# Tuning a nanobody against a Vibrio DUF3019 protein

The starting design is a nanobody that rests against a helical stretch and nearby loops of its target, a DUF3019 domain-containing protein from Vibrio. All structures and outcomes here are computed, not measured.

Target sequence: MKHKLFIALGLSLFGTAAMAQSLPPASIQSLGCDQATNRCSLTLNLEQVGPAECTANQITWESDSEQGKLAVALLSSAMMTNHQVEIELSNACYNALPELASFNVLARKSVK

Starting nanobody: EVQLVESGGGLVQAGGSLRLSCVASGITIRDDIMAWYRQPPGNERDWVATILGSTKVYADSVKGRFTVSRDNAKNTLYLQMNSLEPEDTATYYCWDHDNQIWGQGTLVTVSS

The two are predicted to dock like this:
């Protein structure tokens, strides 16, 4: 049981300890970034996610930290290669969007 | 049959370079989560590097010295190892995370 590597070990974004929400495995539908705010967001094939204060269909994170840049790269690659992800949300909100705390890129099933 | 076959290992002096190859047959690795691991003599197998799409992630001990890459036309994963140190001595294994398949390994010995 060792999907540990870069996905499990080195990709956690630090969030506050309170009541993180773990989302089920999901596919990324879109990913985009805003240069004016240095923030990125993604949508999943889930309806609404996040705490009551910022339940939305998008998940956001800061893009200009090392972890934020790595998240953009790995999540973009996951979307392009049809890998599902497991996302953990912090309880933080930014402009009514839930904040990304951590993620894992999951192995995909063989199509054959 | 499905297999990953590593090659390119050998004896090299400290400061030298080697390029390892991992040729896949029976599967296509283009969109897979692919990784290199190494097992130093008498020790556990350690993660070295991972590639997914164009995204590459490295263990701290090899950052700046090793480069993982993939040639999709040749269905081959590479590990370019520069500035080798005696601590890099290990059997190096190719891993396809999506298909859960290990290669048989190639021995790298770095002499001081």
């Amino acid at each position: 049981m060792k999907h540990k590597l870069f996905i499990a070990l080195g990709l956690s974004l630090f969030g506050t300890a309170a009541m993180a929400q773990s989302l089920p495995p999901a596919s990324i539908q879109s990913l985009g970034c805003d240069q004016a705010t240095n923030r990125c967001s993604l949508t999943l094939n889930l309806e609404q996610v996040g705490p009551a204060e910022c339940t939305a269909n998008q998940i956001t994170w800061e893009s200009d930290s090392e972890q934020g840049k790595l998240a953009v790269a790995l999540l973009s690659s996951a979307m392009m290669t049809n890998h599902q992800v497991e996302i953990e949300l912090s309880n933080a909100c930014y402009n009514a969007l839930p904040e990304l705390a951590s993620f894992n890129v999951l192995a995909r099933k063989s199509v054959k | 049959e499905v297999q990953l076959v590593e090659s390119g290992g050998g004896l090299v002096q400290a400061g030298g370079s080697l390029r390892l190859s991992c040729v896949a047959s029976g599967i296509t690795i283009r969109d897979d989560i692919m990784a290199w691991y190494r097992q130093p003599p008498g020790n556990e197998r350690d993660w070295v590097a991972t590639i997914l799409g164009s995204t590459k992630v490295y263990a701290d001990s090899v950052k700046g010295r090793f480069t993982v890459s993939r040639d999709n036309a040749k269905n081959t994963l590479y590990l370019q190892m520069n500035s080798l140190e005696p601590e890099d001595t290990a059997t190096y294994y190719c891993w396809d995370h999506d298909n859960q398949i290990w290669g048989q390994g190639t021995l790298v010995t770095v002499s001081s």

Numbering runs sequentially along each chain, without an antibody scheme. Of the binder's three variable loops, CDR2 lies along the helix, with L52 and T55 covering target A73, L74, S77 and T81. In CDR1, D31 and D32 engage target R108, while I33 touches target I7 and H83. In CDR3, H97 and D98 meet target H83, A107 and R108. Framework residues Y37 and W47 lean on target L5 and F6.

Each step mutates the reference, meaning the best binder so far, and is compared with it.

## Step 1: D31G and L52M

What happens if CDR1 trades an aspartate for glycine and CDR2 a leucine for methionine?

Prediction: The pair scores far below the reference. Originally, D31 rests on target T81 and hydrogen-bonds through its backbone to target R108, while L52 sits against target S77 and T81. The variant has no reliable placement, and neither mutation can be blamed separately.

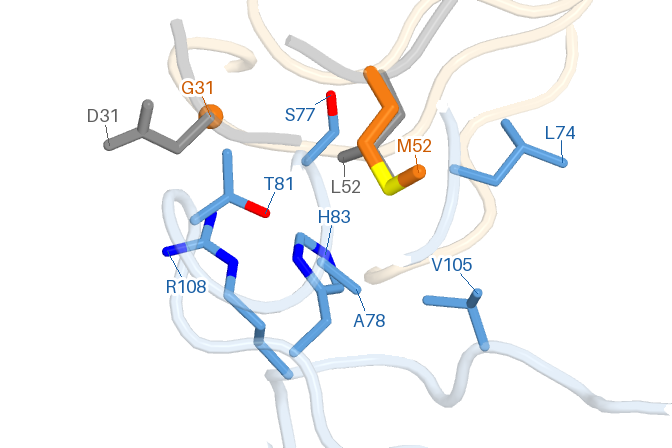
D31G and L52M near target S77, T81 and R108, with old side chains gray, new ones orange and target residues blue. Only one of the repeated predictions is pictured each time, with dashes for its possible hydrogen bonds; the description keeps to bonds found in a majority of the models.

## Step 2: D31E and G53R

How does a longer acid in CDR1 fare alongside an arginine in CDR2?

Prediction: Computed binding goes down sharply. G53 only grazes target S77 and T81, and arginine adds bulk and charge beside that helix. With no dependable pose and D31 also changed, the cause stays open.

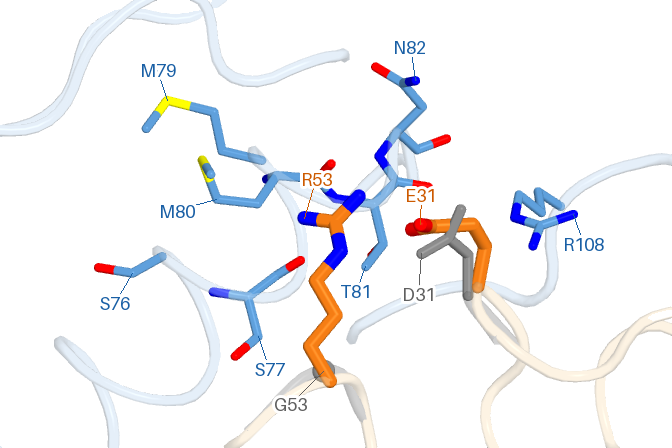
D31E and G53R overlaid on the reference pose, near target S77, T81 and R108.

## Step 3: D31N and H97N

What if asparagine enters both CDR1 and CDR3?

Prediction: The combination is predicted to be harmful. N31 keeps the aspartate's contacts, but N97 scarcely reaches target A107, where histidine packed. Binder D98 also loses its salt bridge to target R108. Reduced packing may contribute, though the mutations are not separated.

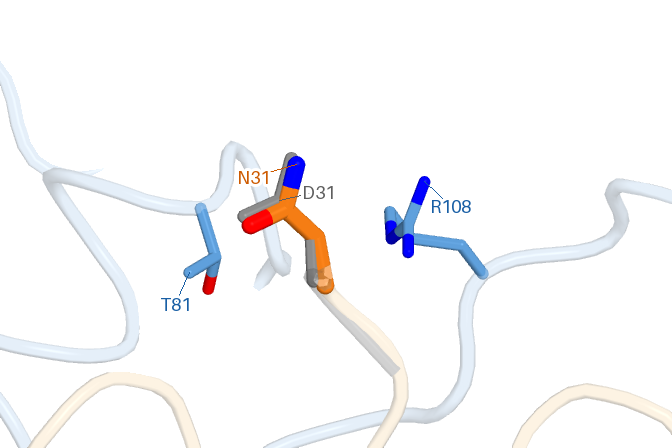
D31N beside target T81 and R108.

## Step 4: L52Y

How does an aromatic ring compare with the CDR2 leucine?

Prediction: Predicted affinity decreases greatly. Leucine fits against target S77 and T81 while its backbone hydrogen-bonds to that serine. Tyrosine yields no convincing pose, suggesting that its long, rigid side chain suits this spot poorly.

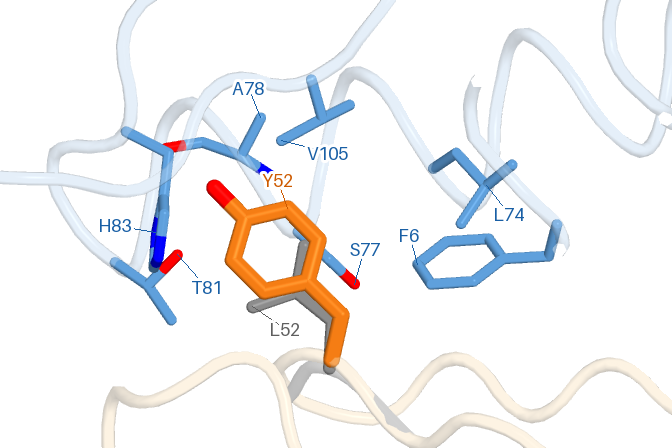
L52Y overlaid on the reference pose, near target S77, A78 and T81.

## Step 5: S54R and D98G

What follows when CDR2 gains a positive charge and CDR3 gives up a negative one?

Prediction: This variant scores far below the reference and cannot be placed reliably. S54 merely brushes target S77, whereas D98 hydrogen-bonds to target H83 and holds target R108 by both backbone and charge. Glycine cannot supply those side-chain bonds, but the new arginine may also matter.

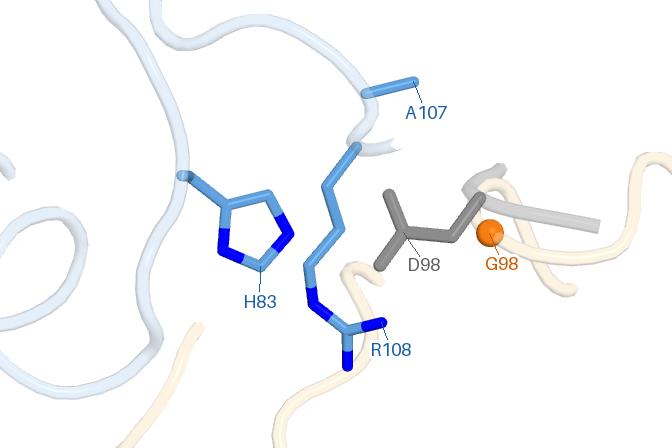
D98G overlaid on the reference pose, near target H83, A107 and R108.

## Step 6: I33V and S54A

What does trimming a side chain in both CDR1 and CDR2 do?

Prediction: The pair is predicted to be harmless, with no clear gain, so it is not kept. V33 retains target H83 but lets go of target I7, and A54 skims target S77 as serine did. Elsewhere, binder V57 gains packing with target L74, and H97 gains a hydrogen bond to the target backbone while D98 loses one. These changes may offset each other.

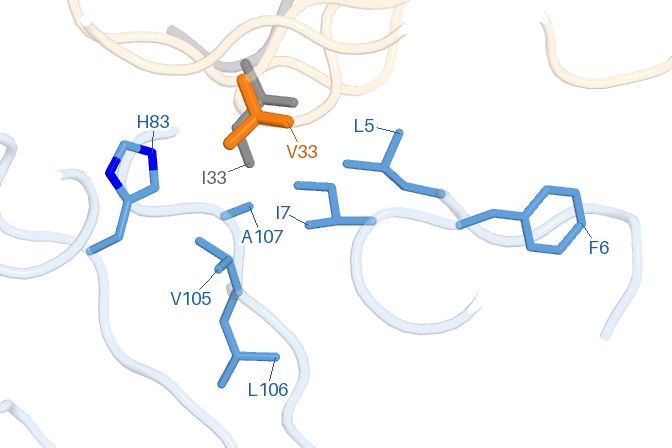
I33V near target I7, H83 and V105.

## Step 7: D31E

What does lengthening the CDR1 acid do by itself?

Prediction: Computed binding stays about level, and the reference is unchanged. E31 preserves the packing against target T81 and the backbone hydrogen bond to target R108. The pose shifts, and binder V57 meets target L74. This tolerance points toward G53R as the likelier problem in step 2.

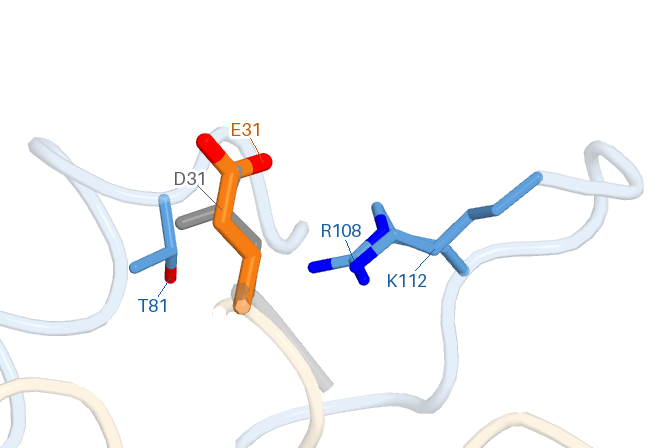
D31E near target T81, R108 and K112.

## Step 8: I33K

What if lysine replaces this CDR1 isoleucine?

Prediction: Predicted affinity decreases steeply. I33 lies against target I7 and H83, and no trustworthy pose emerges with lysine. Since valine is tolerated in step 6, the position probably prefers a compact nonpolar group to a long, charged one.

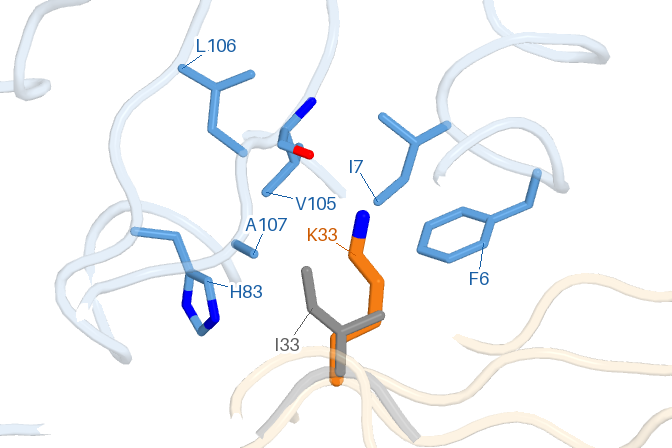
I33K overlaid on the reference pose, near target I7, H83 and V105.

## Step 9: L52E

How does an acid fare in place of the CDR2 leucine?

Prediction: The mutation is predicted to be very harmful. Leucine's fit against target S77 and T81 gives way to an uncertain placement. Burying a carboxylate is costly, and together with the tyrosine result this suggests that both shape and nonpolar character count here.

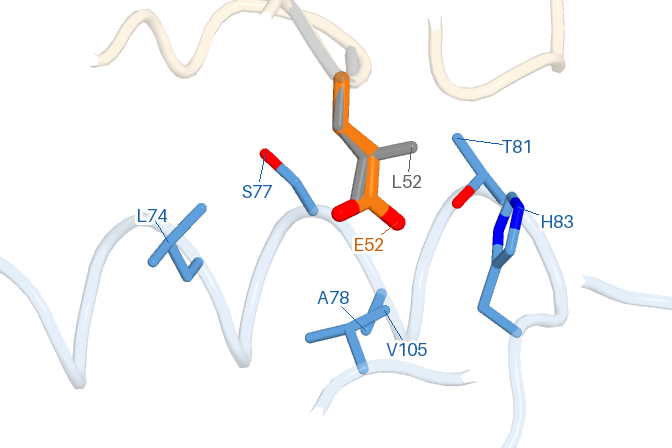
L52E overlaid on the reference pose, near target L74, S77 and T81.

## Step 10: H97Y

What happens when the CDR3 histidine becomes tyrosine?

Prediction: Computed binding goes up, and H97Y joins the reference. Like histidine, tyrosine rests on target A107, perhaps covering it better with its larger ring. Binder I33 gains contact with target L9, and binder W47 with target A8. The salt bridge from D98 to target R108 disappears, so its loss alone is unlikely to explain step 3.

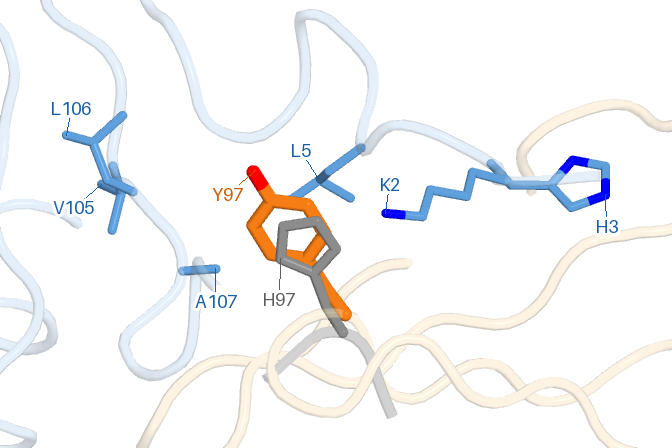
H97Y near target L5, V105 and A107.

## Step 11: D31E and T55L

How does the longer CDR1 acid combine with leucine in place of a CDR2 threonine?

Prediction: The variant scores far below the new reference, with no credible pose. T55 nestles against target A73 and L74, hydrogen-bonding to the target's A73 backbone and S77. Leucine is larger and lacks the hydroxyl. It is the likelier culprit, given that D31E alone is neutral in the starting design.

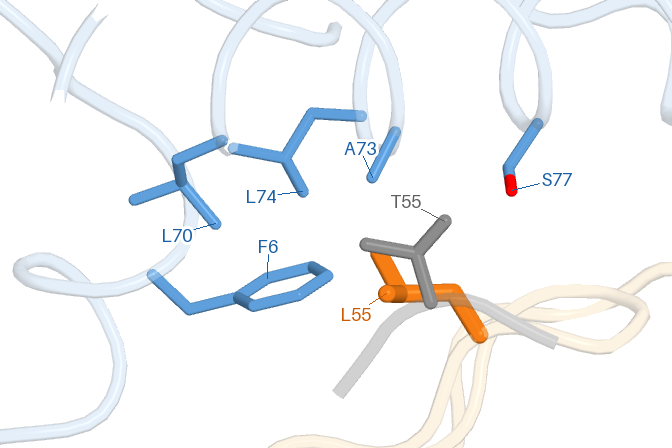
T55L near target A73, L74 and S77.

## Step 12: D31E and G53R

How does the pair from step 2 behave with Y97 present?

Prediction: Predicted affinity again decreases sharply. The contacts of D31 with target T81 and R108, and the light touch of G53 on the helix, give way to an unresolved pose. The CDR3 tyrosine apparently cannot compensate.

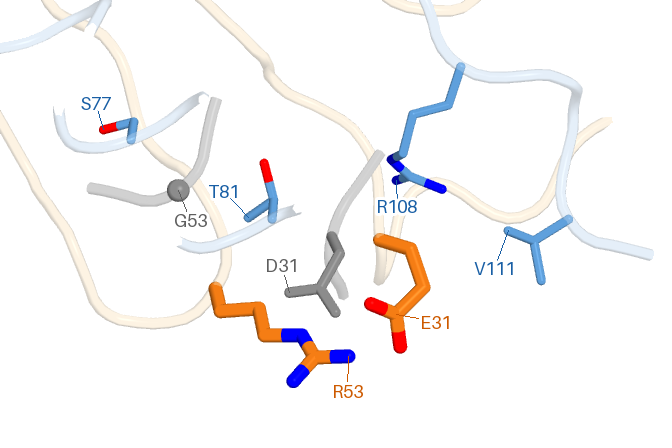
D31E and G53R near target S77, T81 and R108.

## Step 13: D32E and T55V

What if the other CDR1 acid grows while the CDR2 threonine becomes valine?

Prediction: Computed binding goes down. E32 maintains the salt bridge to target R108. V55, similar in shape to threonine, still touches target A73 and L74 but forfeits the hydroxyl's hydrogen bonds, and binder L52 loses its backbone bond to target S77. New framework contacts with target H3 and L5 seem insufficient to offset this, although D32E may share responsibility.

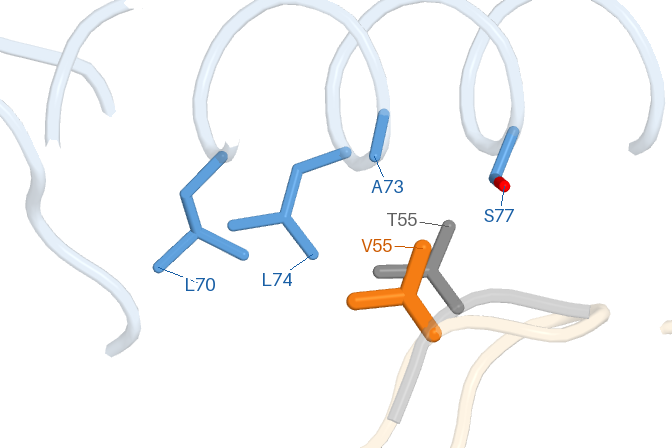
T55V near target L70, A73, L74 and S77.

## Step 14: W95E and Q100Y

What comes of exchanging tryptophan for glutamate and glutamine for tyrosine in CDR3?

Prediction: Predicted affinity increases, and both mutations are carried forward. Neither original residue touches the target consistently, nor does E95. Y100, however, lies against target K109 and V111 and hydrogen-bonds to that lysine's backbone. A ring with a hydroxyl plausibly suits this loop's mix of nonpolar surface and exposed backbone, but no variant isolates either mutation.

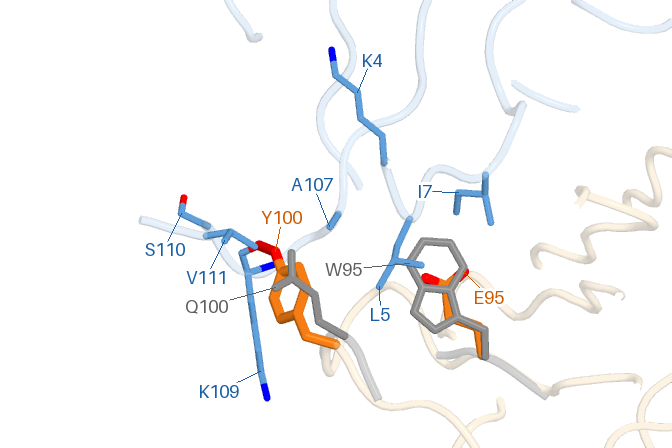
W95E and Q100Y with target L5, A107, K109 and V111.

## Step 15: G53H and T55V

How does CDR2 respond to histidine and valine together?

Prediction: The pair scores below the reference. Where glycine grazes target S77, H53 also brushes target M80 and T81, without firm packing. V55 stays against target A73 and L74, but the hydrogen bonds from binder positions 55 and 52 vanish again. The echo of step 13 suggests that the hydroxyl matters, though T55V is never tested alone.

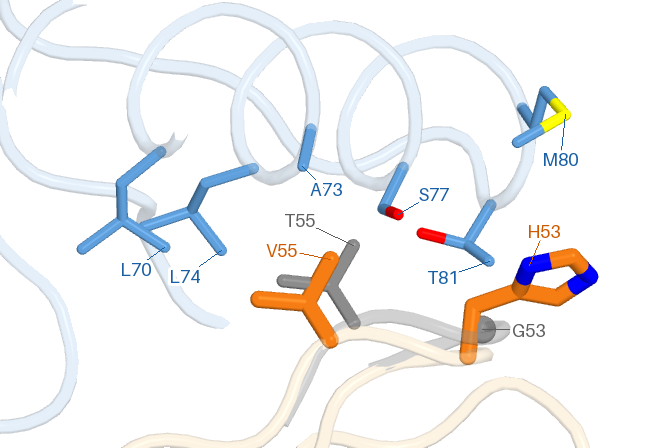
G53H and T55V near target A73, S77, M80 and T81.

## Step 16: G53T

What does threonine alone do in place of the CDR2 glycine?

Prediction: It is predicted to be strongly harmful, leaving no well-defined pose. Glycine's faint contact with target S77 does not explain this, and neither does size alone, since the histidine variant keeps a pose. The loop may need a backbone shape that branched threonine adopts poorly.

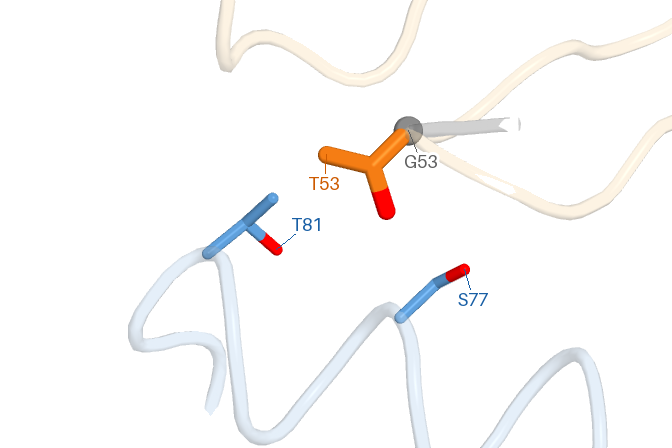
G53T overlaid on the reference pose, near target S77 and T81.

## The resulting design

The best design comes from step 14 and carries W95E, H97Y and Q100Y. It scores far above the start, and its predicted interface is moderately confident.

Final nanobody: EVQLVESGGGLVQAGGSLRLSCVASGITIRDDIMAWYRQPPGNERDWVATILGSTKVYADSVKGRFTVSRDNAKNTLYLQMNSLEPEDTATYYCEDYDNYIWGQGTLVTVSS

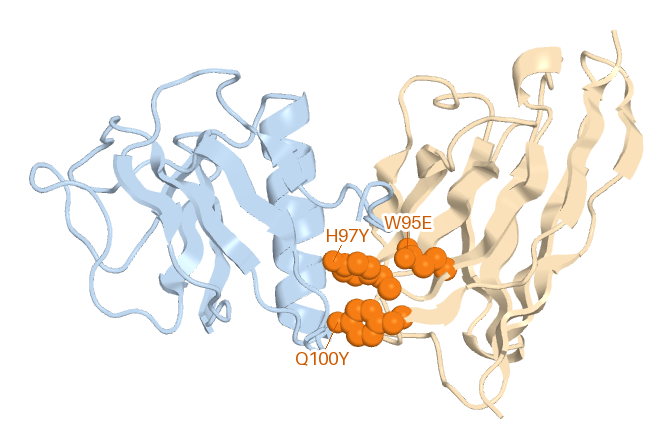
The final complex, with the target pale blue, the binder pale orange and the W95E, H97Y and Q100Y side chains as orange spheres.

## What this target wants from a binder

Along the target helix from L70 to T81, the predictions favor a closely fitting CDR2. Binder L52 supplies nonpolar packing and a backbone hydrogen bond, T55 offers a small side chain with a hydroxyl, and V57 touches target L70. Glycine remains the preferred residue at binder position 53.

Around target H83 and R108, the favored binder has a compact nonpolar residue at 33 and acids at 31, 32 and 98. D32 provides the salt bridge, D98 provides hydrogen bonds, and position 31 accepts either acid. Along the target loop from A107 to V111, the predictions favor tyrosine at binder positions 97 and 100, the latter tested only with E95.

They disfavor tyrosine or glutamate at binder position 52, lysine at 33 and threonine at 53. With less certainty, because the evidence comes from paired mutations, they also argue against arginine at 53, removing the T55 hydroxyl and stripping away the D98 side chain.